User: A phenylalanine on a beta strand marks this site on the bacterial molybdopterin synthase sulfur carrier subunit.

Target: MTVLYFANARRITGFSEEEIPATEPLSISAFWEQLVQRHPDLASLRSSSRLARNNDFLTSSAHIEPTDEIAVIPPVSGG

Starting 90-residue minibinder: MEEEEEEDESAEELFRLMYANLIELFREARRRLGPDSLISFIIRLLKEVRKLEEPPGGSPELLRLYDLLEEALVFMYREAEARAEEEALQ

Modelled complex:
């Protein structure tokens, strides 16, 4: 699956996008755990960030497919 | 020195035009689209802006302007999301 990092998430990870291997659907929780394992500093953004799947609003009950494109959209930096 | 200033002025002019066009696009999209469609539209804009982040020989000021544009789009996304969540609670 492809992960897109925007704003502060991009600055924290150093990536604009990243390919994360997945062969099975992931829960949103499992997805975040994989991201934090790759980029521990993302943990501080987890509760305040939103995810978009394939350009759509991602509900908390959705699963992420191996072919999905996931946008990580943190809160706006206030300063 | 004049060349460097001229390049920065051209980039700032382009950013200003892009920003003005984005505001107009956002207003029109907001008028025509429901909250979920507006969210999708803004995500697509974020992805297009990202394609511009790697200009060859981009100045630090130009890269900074791209960051500001990205943050403006993220702000618009968060506002559209808040409206969509409000409607979903009805």

What do the binder swaps Lys47→Glu and Glu85→Gln do?

Expert: Every structure and outcome here is computed, with nothing measured. The starting design has no reliable placement on the target, so neither residue has known partners. The variant is inferior by the score and also lacks a placement, leaving no contacts to explain why. The start remains the running best.

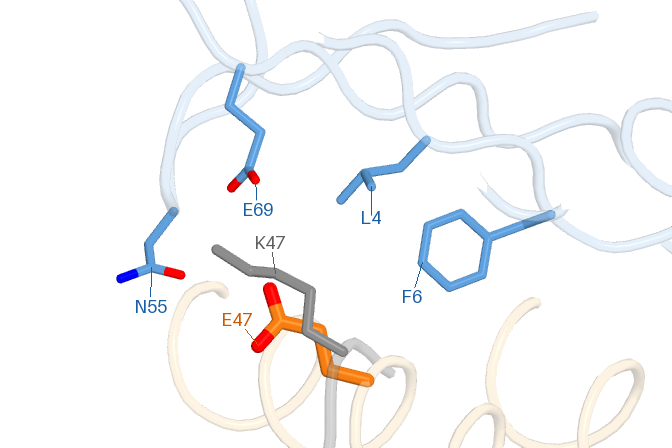
Lys47→Glu near target Leu4, Phe6 and Glu69, with the old side chain gray, the new one orange and target residues blue. The close-ups each come from a single predicted structure, whose polar contacts are dashed; only those that persist from model to model count as bonds in the text.

User: What about Asp36→Arg and Ile43→Tyr, in helix 2?

Expert: Again, the old residues have no known partners. The pair is expected to enhance affinity and becomes the running best. Arg36 forms a salt bridge with target Asp56, while Tyr43 lies against target Ala52, Asn55, Ala71 and Ile73. Charge matching and a ring covering small side chains may both help.

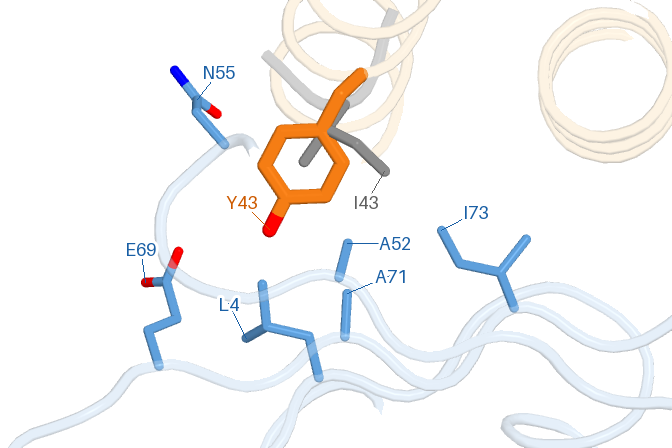
Ile43→Tyr among target Ala52, Asn55, Ala71 and Ile73.

User: And Ile39→Leu with Ser40→Ala?

Expert: Ile39 rests on target Phe57, and Ser40 grazes target Asn55. This predicted gain is carried forward. The partners are unchanged, so the cause may be the greater helix preference of leucine and alanine.

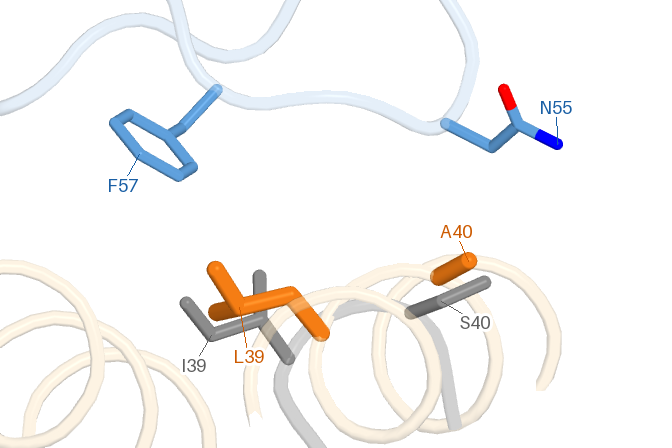
Ile39→Leu and Ser40→Ala beside target Asn55 and Phe57.

User: In helix 3, Glu71→Ile and Glu85→Arg?

Expert: Glu71 pairs with target Arg11 and touches target Val76; Glu85 pairs with target Arg50. The modelled interaction gets weaker, so both swaps are dropped. Ile71 keeps only the valine contact, and Arg85 puts positive charge beside the target's Arg50. These arginines probably favor acidic partners.

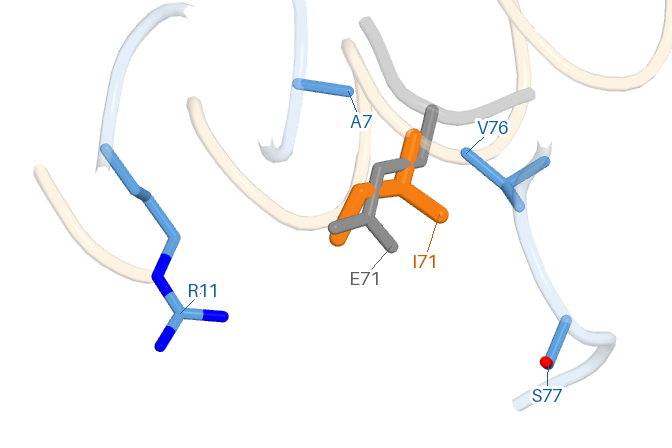
Glu71→Ile near target Arg11 and Val76.

User: Ala40→Lys with Tyr43→Trp?

Expert: Ala40 brushes target Asn55. Tyr43 contacts target Ala52, Asn54, Asn55 and Ala71, hydrogen-bonding to Glu69 and the Asn54 backbone. Predicted affinity is about unchanged, and the running best stays. Lys40 has no lasting partner, Trp43 covers target Leu4, Phe6, Asn55 and Ala71, and binder Arg50 loses target Leu4 and Glu17. New packing may offset the losses.

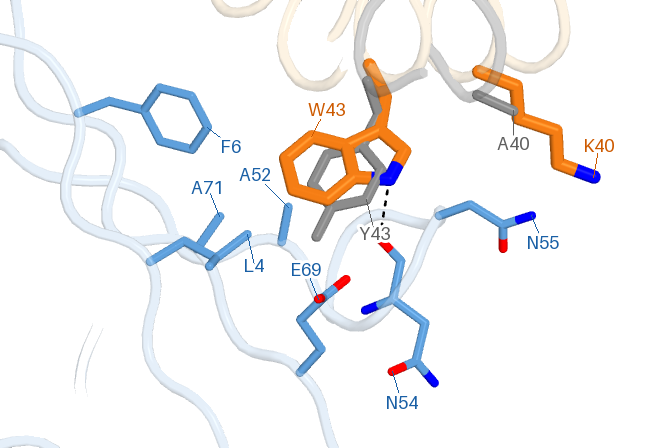
Tyr43→Trp and Ala40→Lys near target Leu4, Phe6 and Asn55.

User: Lys47→Asn, Asp67→Glu and Glu71→Val together?

Expert: The originals form salt bridges with target Glu69, Arg10 and Arg11, respectively. The variant is predicted to bind far more weakly and is discarded. Its placement becomes uncertain, plausibly because the swaps at 47 and 71 remove complementary charges.

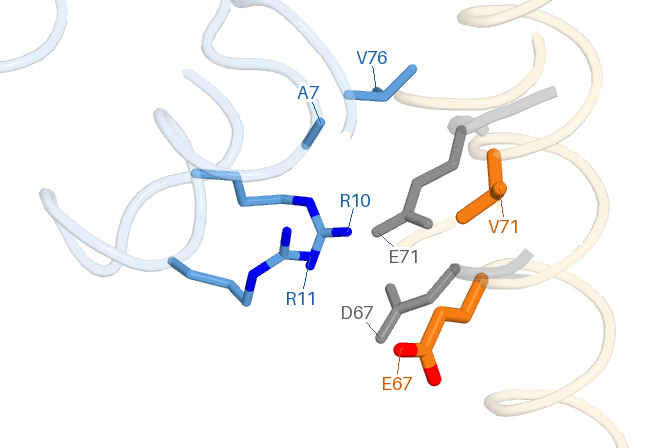
Glu71→Val and Asp67→Glu near target Arg10 and Arg11, with the variant laid onto the earlier design's pose.

User: How about Tyr43→Asn, Arg44→Thr, Phe75→Ala and Glu81→Met?

Expert: Tyr43 covers the patch around target Ala52, Arg44 skims target Asn55, Phe75 touches target Val76, and Glu81 pairs with target Arg50. A large predicted loss rules the set out. No dependable pose remains; losing aromatic surface may contribute, but no swap is isolated.

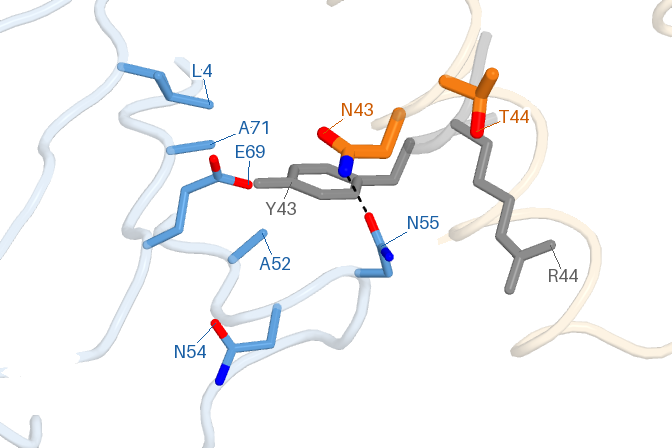
Tyr43→Asn and Arg44→Thr near target Ala52, Asn54 and Asn55.

User: Glu70→Arg, Val74→Ile, Ala84→Gly and Glu85→Arg?

Expert: Glu70 contacts target Phe6, the Ala7 backbone and Arg10. Val74, Ala84 and Glu85 meet target Val76, Phe57 (faintly) and Arg50, respectively. This set is expected to reduce affinity sharply and is rejected. The binder no longer docks convincingly, perhaps because arginines replace acids that faced the target's arginines.

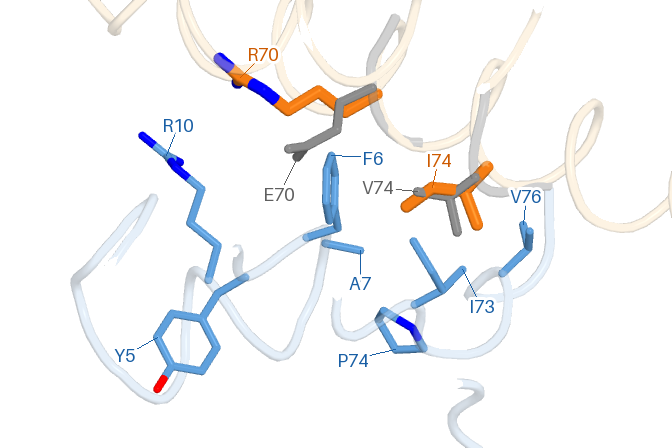
Val74→Ile and Glu70→Arg near target Phe6, Arg10 and Val76.

User: Leu46→Lys and Asp67→Arg?

Expert: Leu46 sits against target Phe6, and Asp67 pairs with target Arg10. The variant is far inferior by the score, so the running best holds. With no trustworthy pose, the suspects are charge at a hydrophobic contact and repulsion from Arg10.

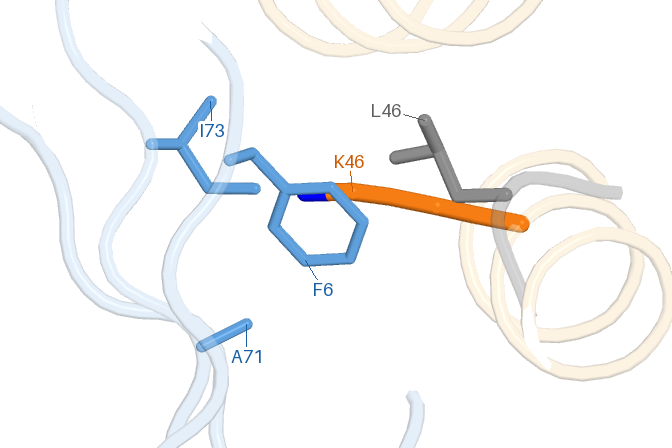
Leu46→Lys near target Phe6, with the variant laid onto the earlier design's pose.

User: Tyr43→Phe with Arg50→Ser?

Expert: Tyr43 hydrogen-bonds to target Asn54 and Glu69; binder Arg50 reaches target Leu4, Phe6, Ser16 and Glu17. The modelled interaction holds level, and neither swap is kept. Phe43 contacts target Phe6, Asn55 and Ala71, Ser50 only grazes Phe6, and binder Asp67 gains a salt bridge to target Arg11. Tyrosine's hydroxyl seems dispensable here.

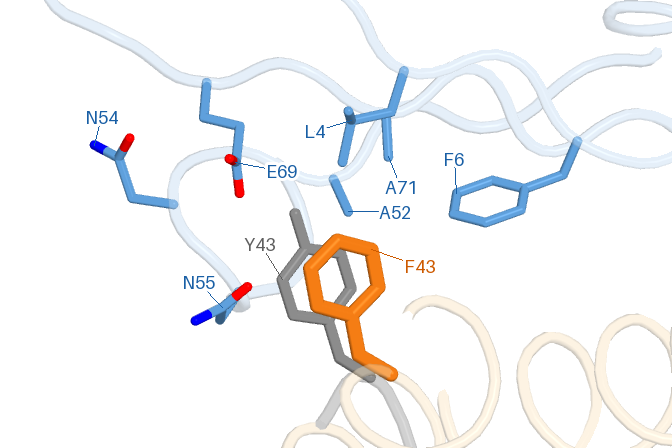
Tyr43→Phe near target Phe6, Asn55 and Ala71.

User: Tyr43→His and Tyr77→Phe?

Expert: Tyr43 spans target Ala52, Asn54, Asn55 and Ala71, while Tyr77 touches target Ile73. This is a predicted loss, and is set aside. Phe77 adds target Ala52, but His43 contacts only target Asn55, suggesting its smaller, polar ring covers too little. Binder Arg50 and Glu71 also lose target Glu17 and Val76, respectively.

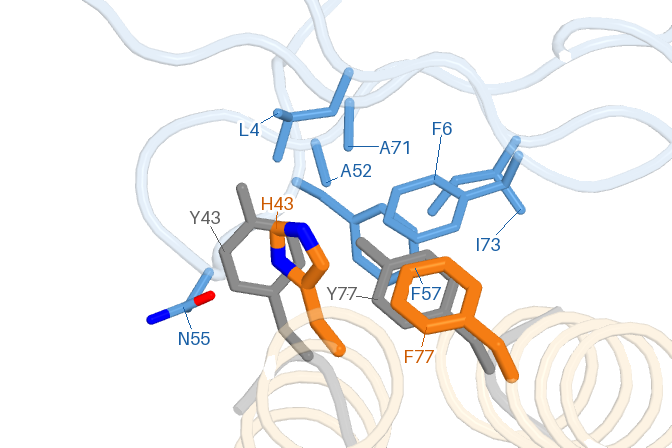
Tyr43→His and Tyr77→Phe near target Ala52, Asn55 and Ile73.

User: And Tyr77→Phe with Leu46→Gln?

Expert: The old residues touch target Ile73 and Phe6, respectively. The modelled interaction gets much weaker, and the pair is dropped. The pose becomes unreliable, as in the Lys46 variant, hinting that target Phe6 needs a nonpolar neighbor, though neither swap at 46 comes alone.

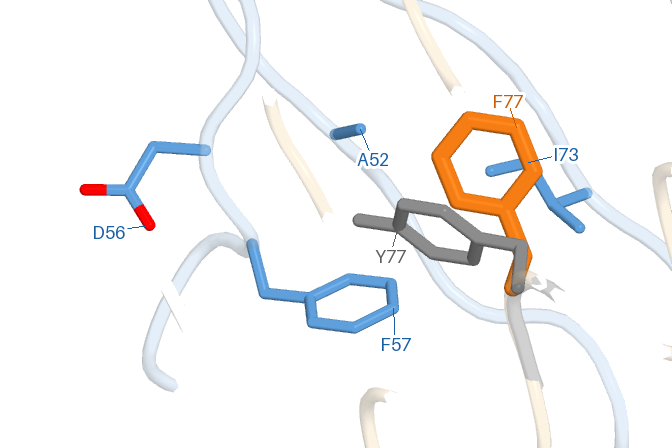
Tyr77→Phe near target Ala52, Phe57 and Ile73.

User: Leu68→Ser, Tyr77→Trp and Glu81→Val?

Expert: Leu68 has no regular partner, Tyr77 touches target Ile73, and Glu81 pairs with target Arg50. The variant is predicted to bind more tightly and becomes the running best. Trp77 spreads across target Arg50, Ala52, Phe57 and Ile73, Val81 meets Phe57, and Ser68 stays unengaged. Broader hydrophobic packing apparently outweighs the lost salt bridge.

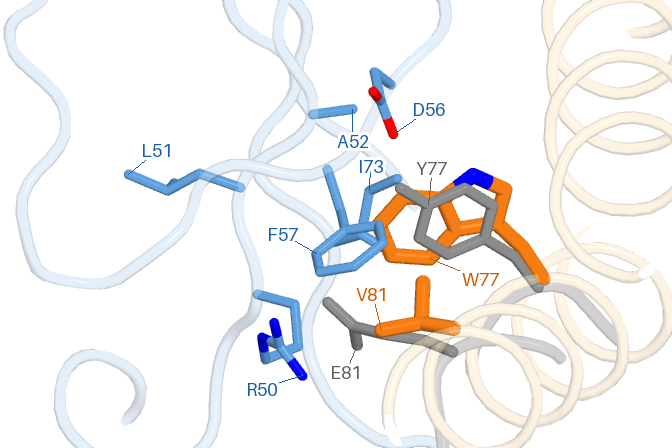
Tyr77→Trp and Glu81→Val near target Arg50, Phe57 and Ile73.

User: Glu71→Lys and Arg78→Lys?

Expert: Glu71 pairs with target Arg11. Arg78 lies along target Ile73, Pro74 and Pro75, hydrogen-bonding to the Ser48 and Ile73 backbones. The predicted loss is large, so neither swap stays. Lys71 retains only target Val76, and Lys78 only a hydrogen bond to the target Pro74 backbone. Binder Asp67, Glu70 and Phe75 lose contacts too, although binder Glu54 gains target Ser16. Charge reversal and reduced packing probably unsettle helix 3.

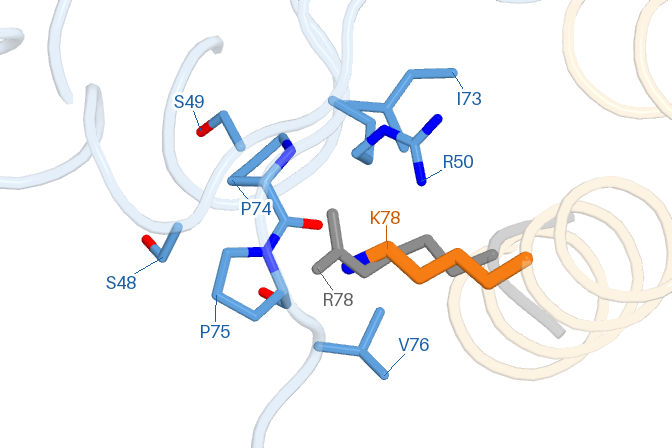
Arg78→Lys near target Ser48, Ile73, Pro74 and Pro75.

User: Lys47→Arg with Phe75→Arg?

Expert: Lys47 pairs with target Glu69, and Phe75 touches target Val76. The variant is superior by the score and takes over as the running best. Both contacts survive, and Arg47 adds target Leu4, though binder Tyr43 loses its hydrogen bond to Glu69. Arginine may help by combining charge with packing.

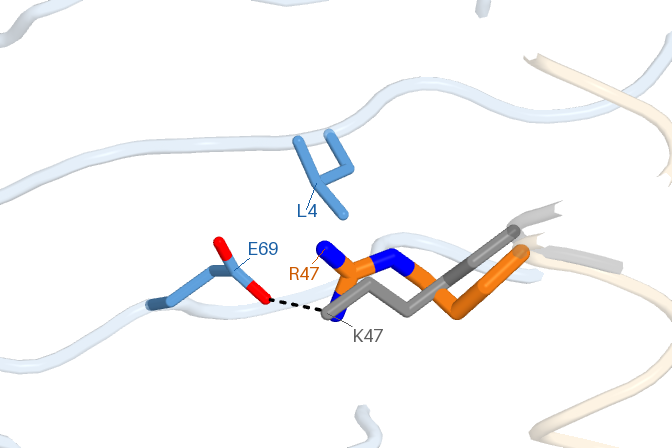
Lys47→Arg beside target Leu4 and Glu69.

User: Glu53→Ala, Glu54→Asp, Arg78→Phe and Ala84→Val?

Expert: Neither glutamate has a steady partner. Arg78 engages target Ser48 and Ile73 through Pro75, and Ala84 touches target Phe57. The modelled interaction gets stronger, and this set carries forward. Phe78 lies on target Arg50, Ile73, Pro74 and Pro75, and Val84 keeps Phe57. Asp54 skims target Ser16, Ala53 touches nothing, and binder Tyr43 gains Ile73. Aromatic rings suit prolines, which may repay the lost hydrogen bonds.

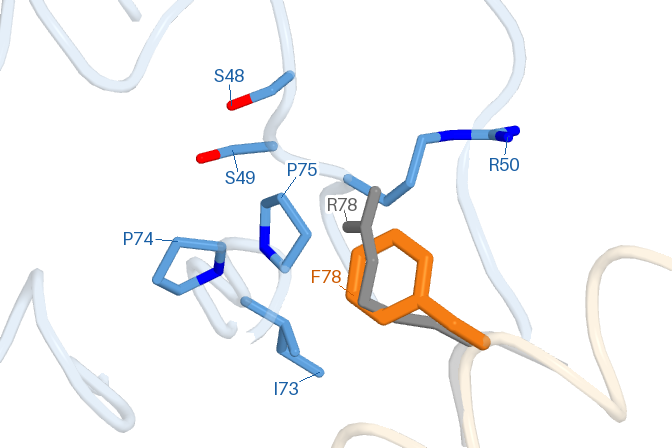
Arg78→Phe near target Arg50, Ile73, Pro74 and Pro75.

User: Glu12→Arg with Arg50→Ser?

Expert: Glu12, in helix 1, has no stable target contact; binder Arg50 touches target Leu4, Phe6 and Ser16. Predicted affinity barely moves, so the running best stands. Arg12 stays unengaged, Ser50 keeps only Phe6, and binder Glu70 loses Phe6. The long side chain at 50 seems to add little.

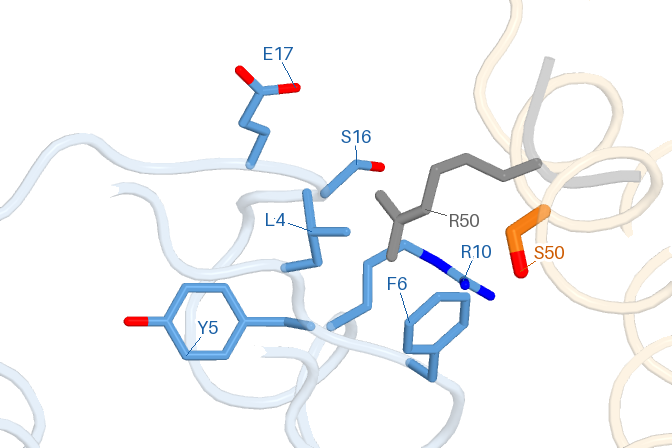
Arg50→Ser near target Leu4, Phe6 and Ser16.

User: Leu39→Tyr, Tyr43→Phe, Arg50→Glu and Glu71→Leu?

Expert: Leu39 touches target Asp56 and Phe57, and Tyr43 the target's Ala52 patch. Binder Arg50 meets target Leu4, Phe6 and Ser16, while Glu71 pairs with target Arg11. The set is expected to reduce affinity greatly and is not kept. Tyr39 adds target Asn55 and a hydrogen bond to the Asp56 backbone, and Phe43 largely preserves its packing. However, Glu50 keeps only Phe6, Leu71 loses the salt bridge, and binder Trp77 leaves Ala52. The charge changes are plausible causes.

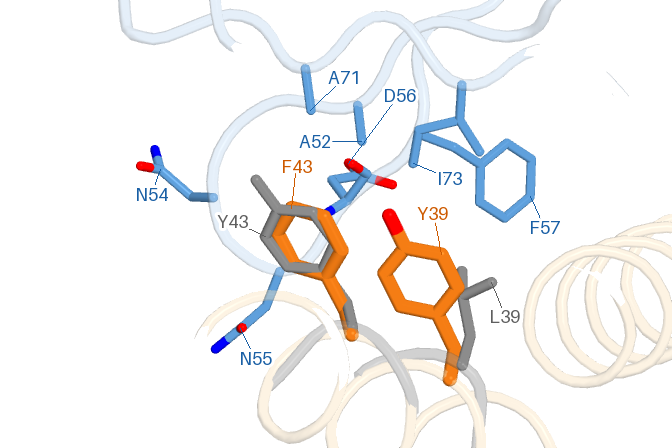
Tyr43→Phe and Leu39→Tyr near target Ala52, Asn55, Asp56 and Phe57.

User: Arg50→Ser with Ser59→Asp?

Expert: Binder Arg50 contacts target Leu4, Phe6 and Ser16; Ser59, in a loop, has no consistent partner. The variant ties by the score and is not adopted. Ser50 just brushes Phe6 and Asp59 stays free, again suggesting that the binder's Arg50 is optional.

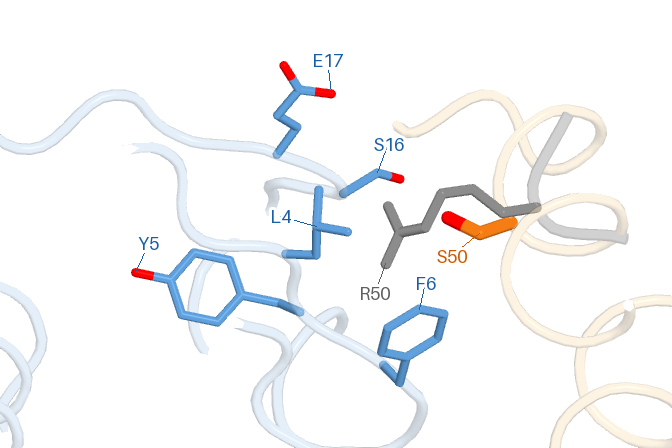
Arg50→Ser beside target Leu4, Phe6 and Ser16.

User: Which design is best overall?

Expert: The one that introduces Phe78. It has a confidently modelled interface and is predicted to bind far more tightly than the start.

Final sequence: MEEEEEEDESAEELFRLMYANLIELFREARRRLGPRSLLAFIYRLLREVRKLADPPGGSPELLRLYDSLEEALVRMWFEAVARVEEEALQ

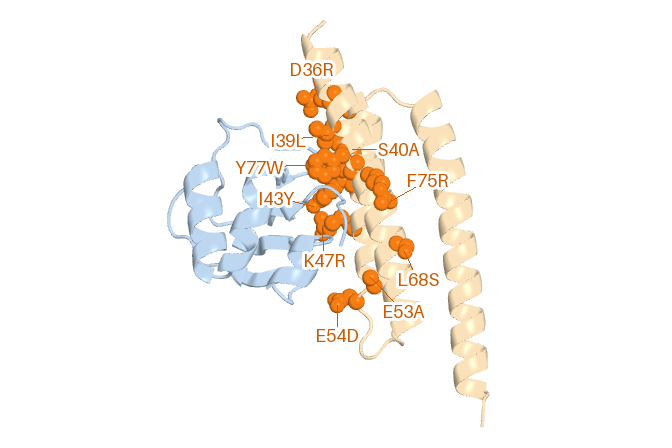
The whole final complex, with the target pale blue, the binder pale orange and side chains that differ from the start as orange spheres.

User: What does this target want from a binder?

Expert: The predictions favor a hydrophobic center bordered by matched charges, supplied by helices 2 and 3. Large aromatics at binder positions 43, 77 and 78 cover target Ala52, Ala71, Ile73 and the neighboring prolines. Binder Leu46 meets target Phe6, Val74 meets target Val76, and Leu39, Val81 and Val84 surround target Phe57.

Acids at binder positions 67, 70, 71 and 85 suit target Arg10, Arg11 and Arg50, while arginines at 36 and 47 suit target Asp56 and Glu69. Binder position 50 tolerates serine.

The predictions argue against smaller polar residues at 43, polar ones at 46, positive charge facing the target's arginines, and replacing Glu71, since every variant that does so fares worse. Because swaps come in groups, each of these preferences is an inference.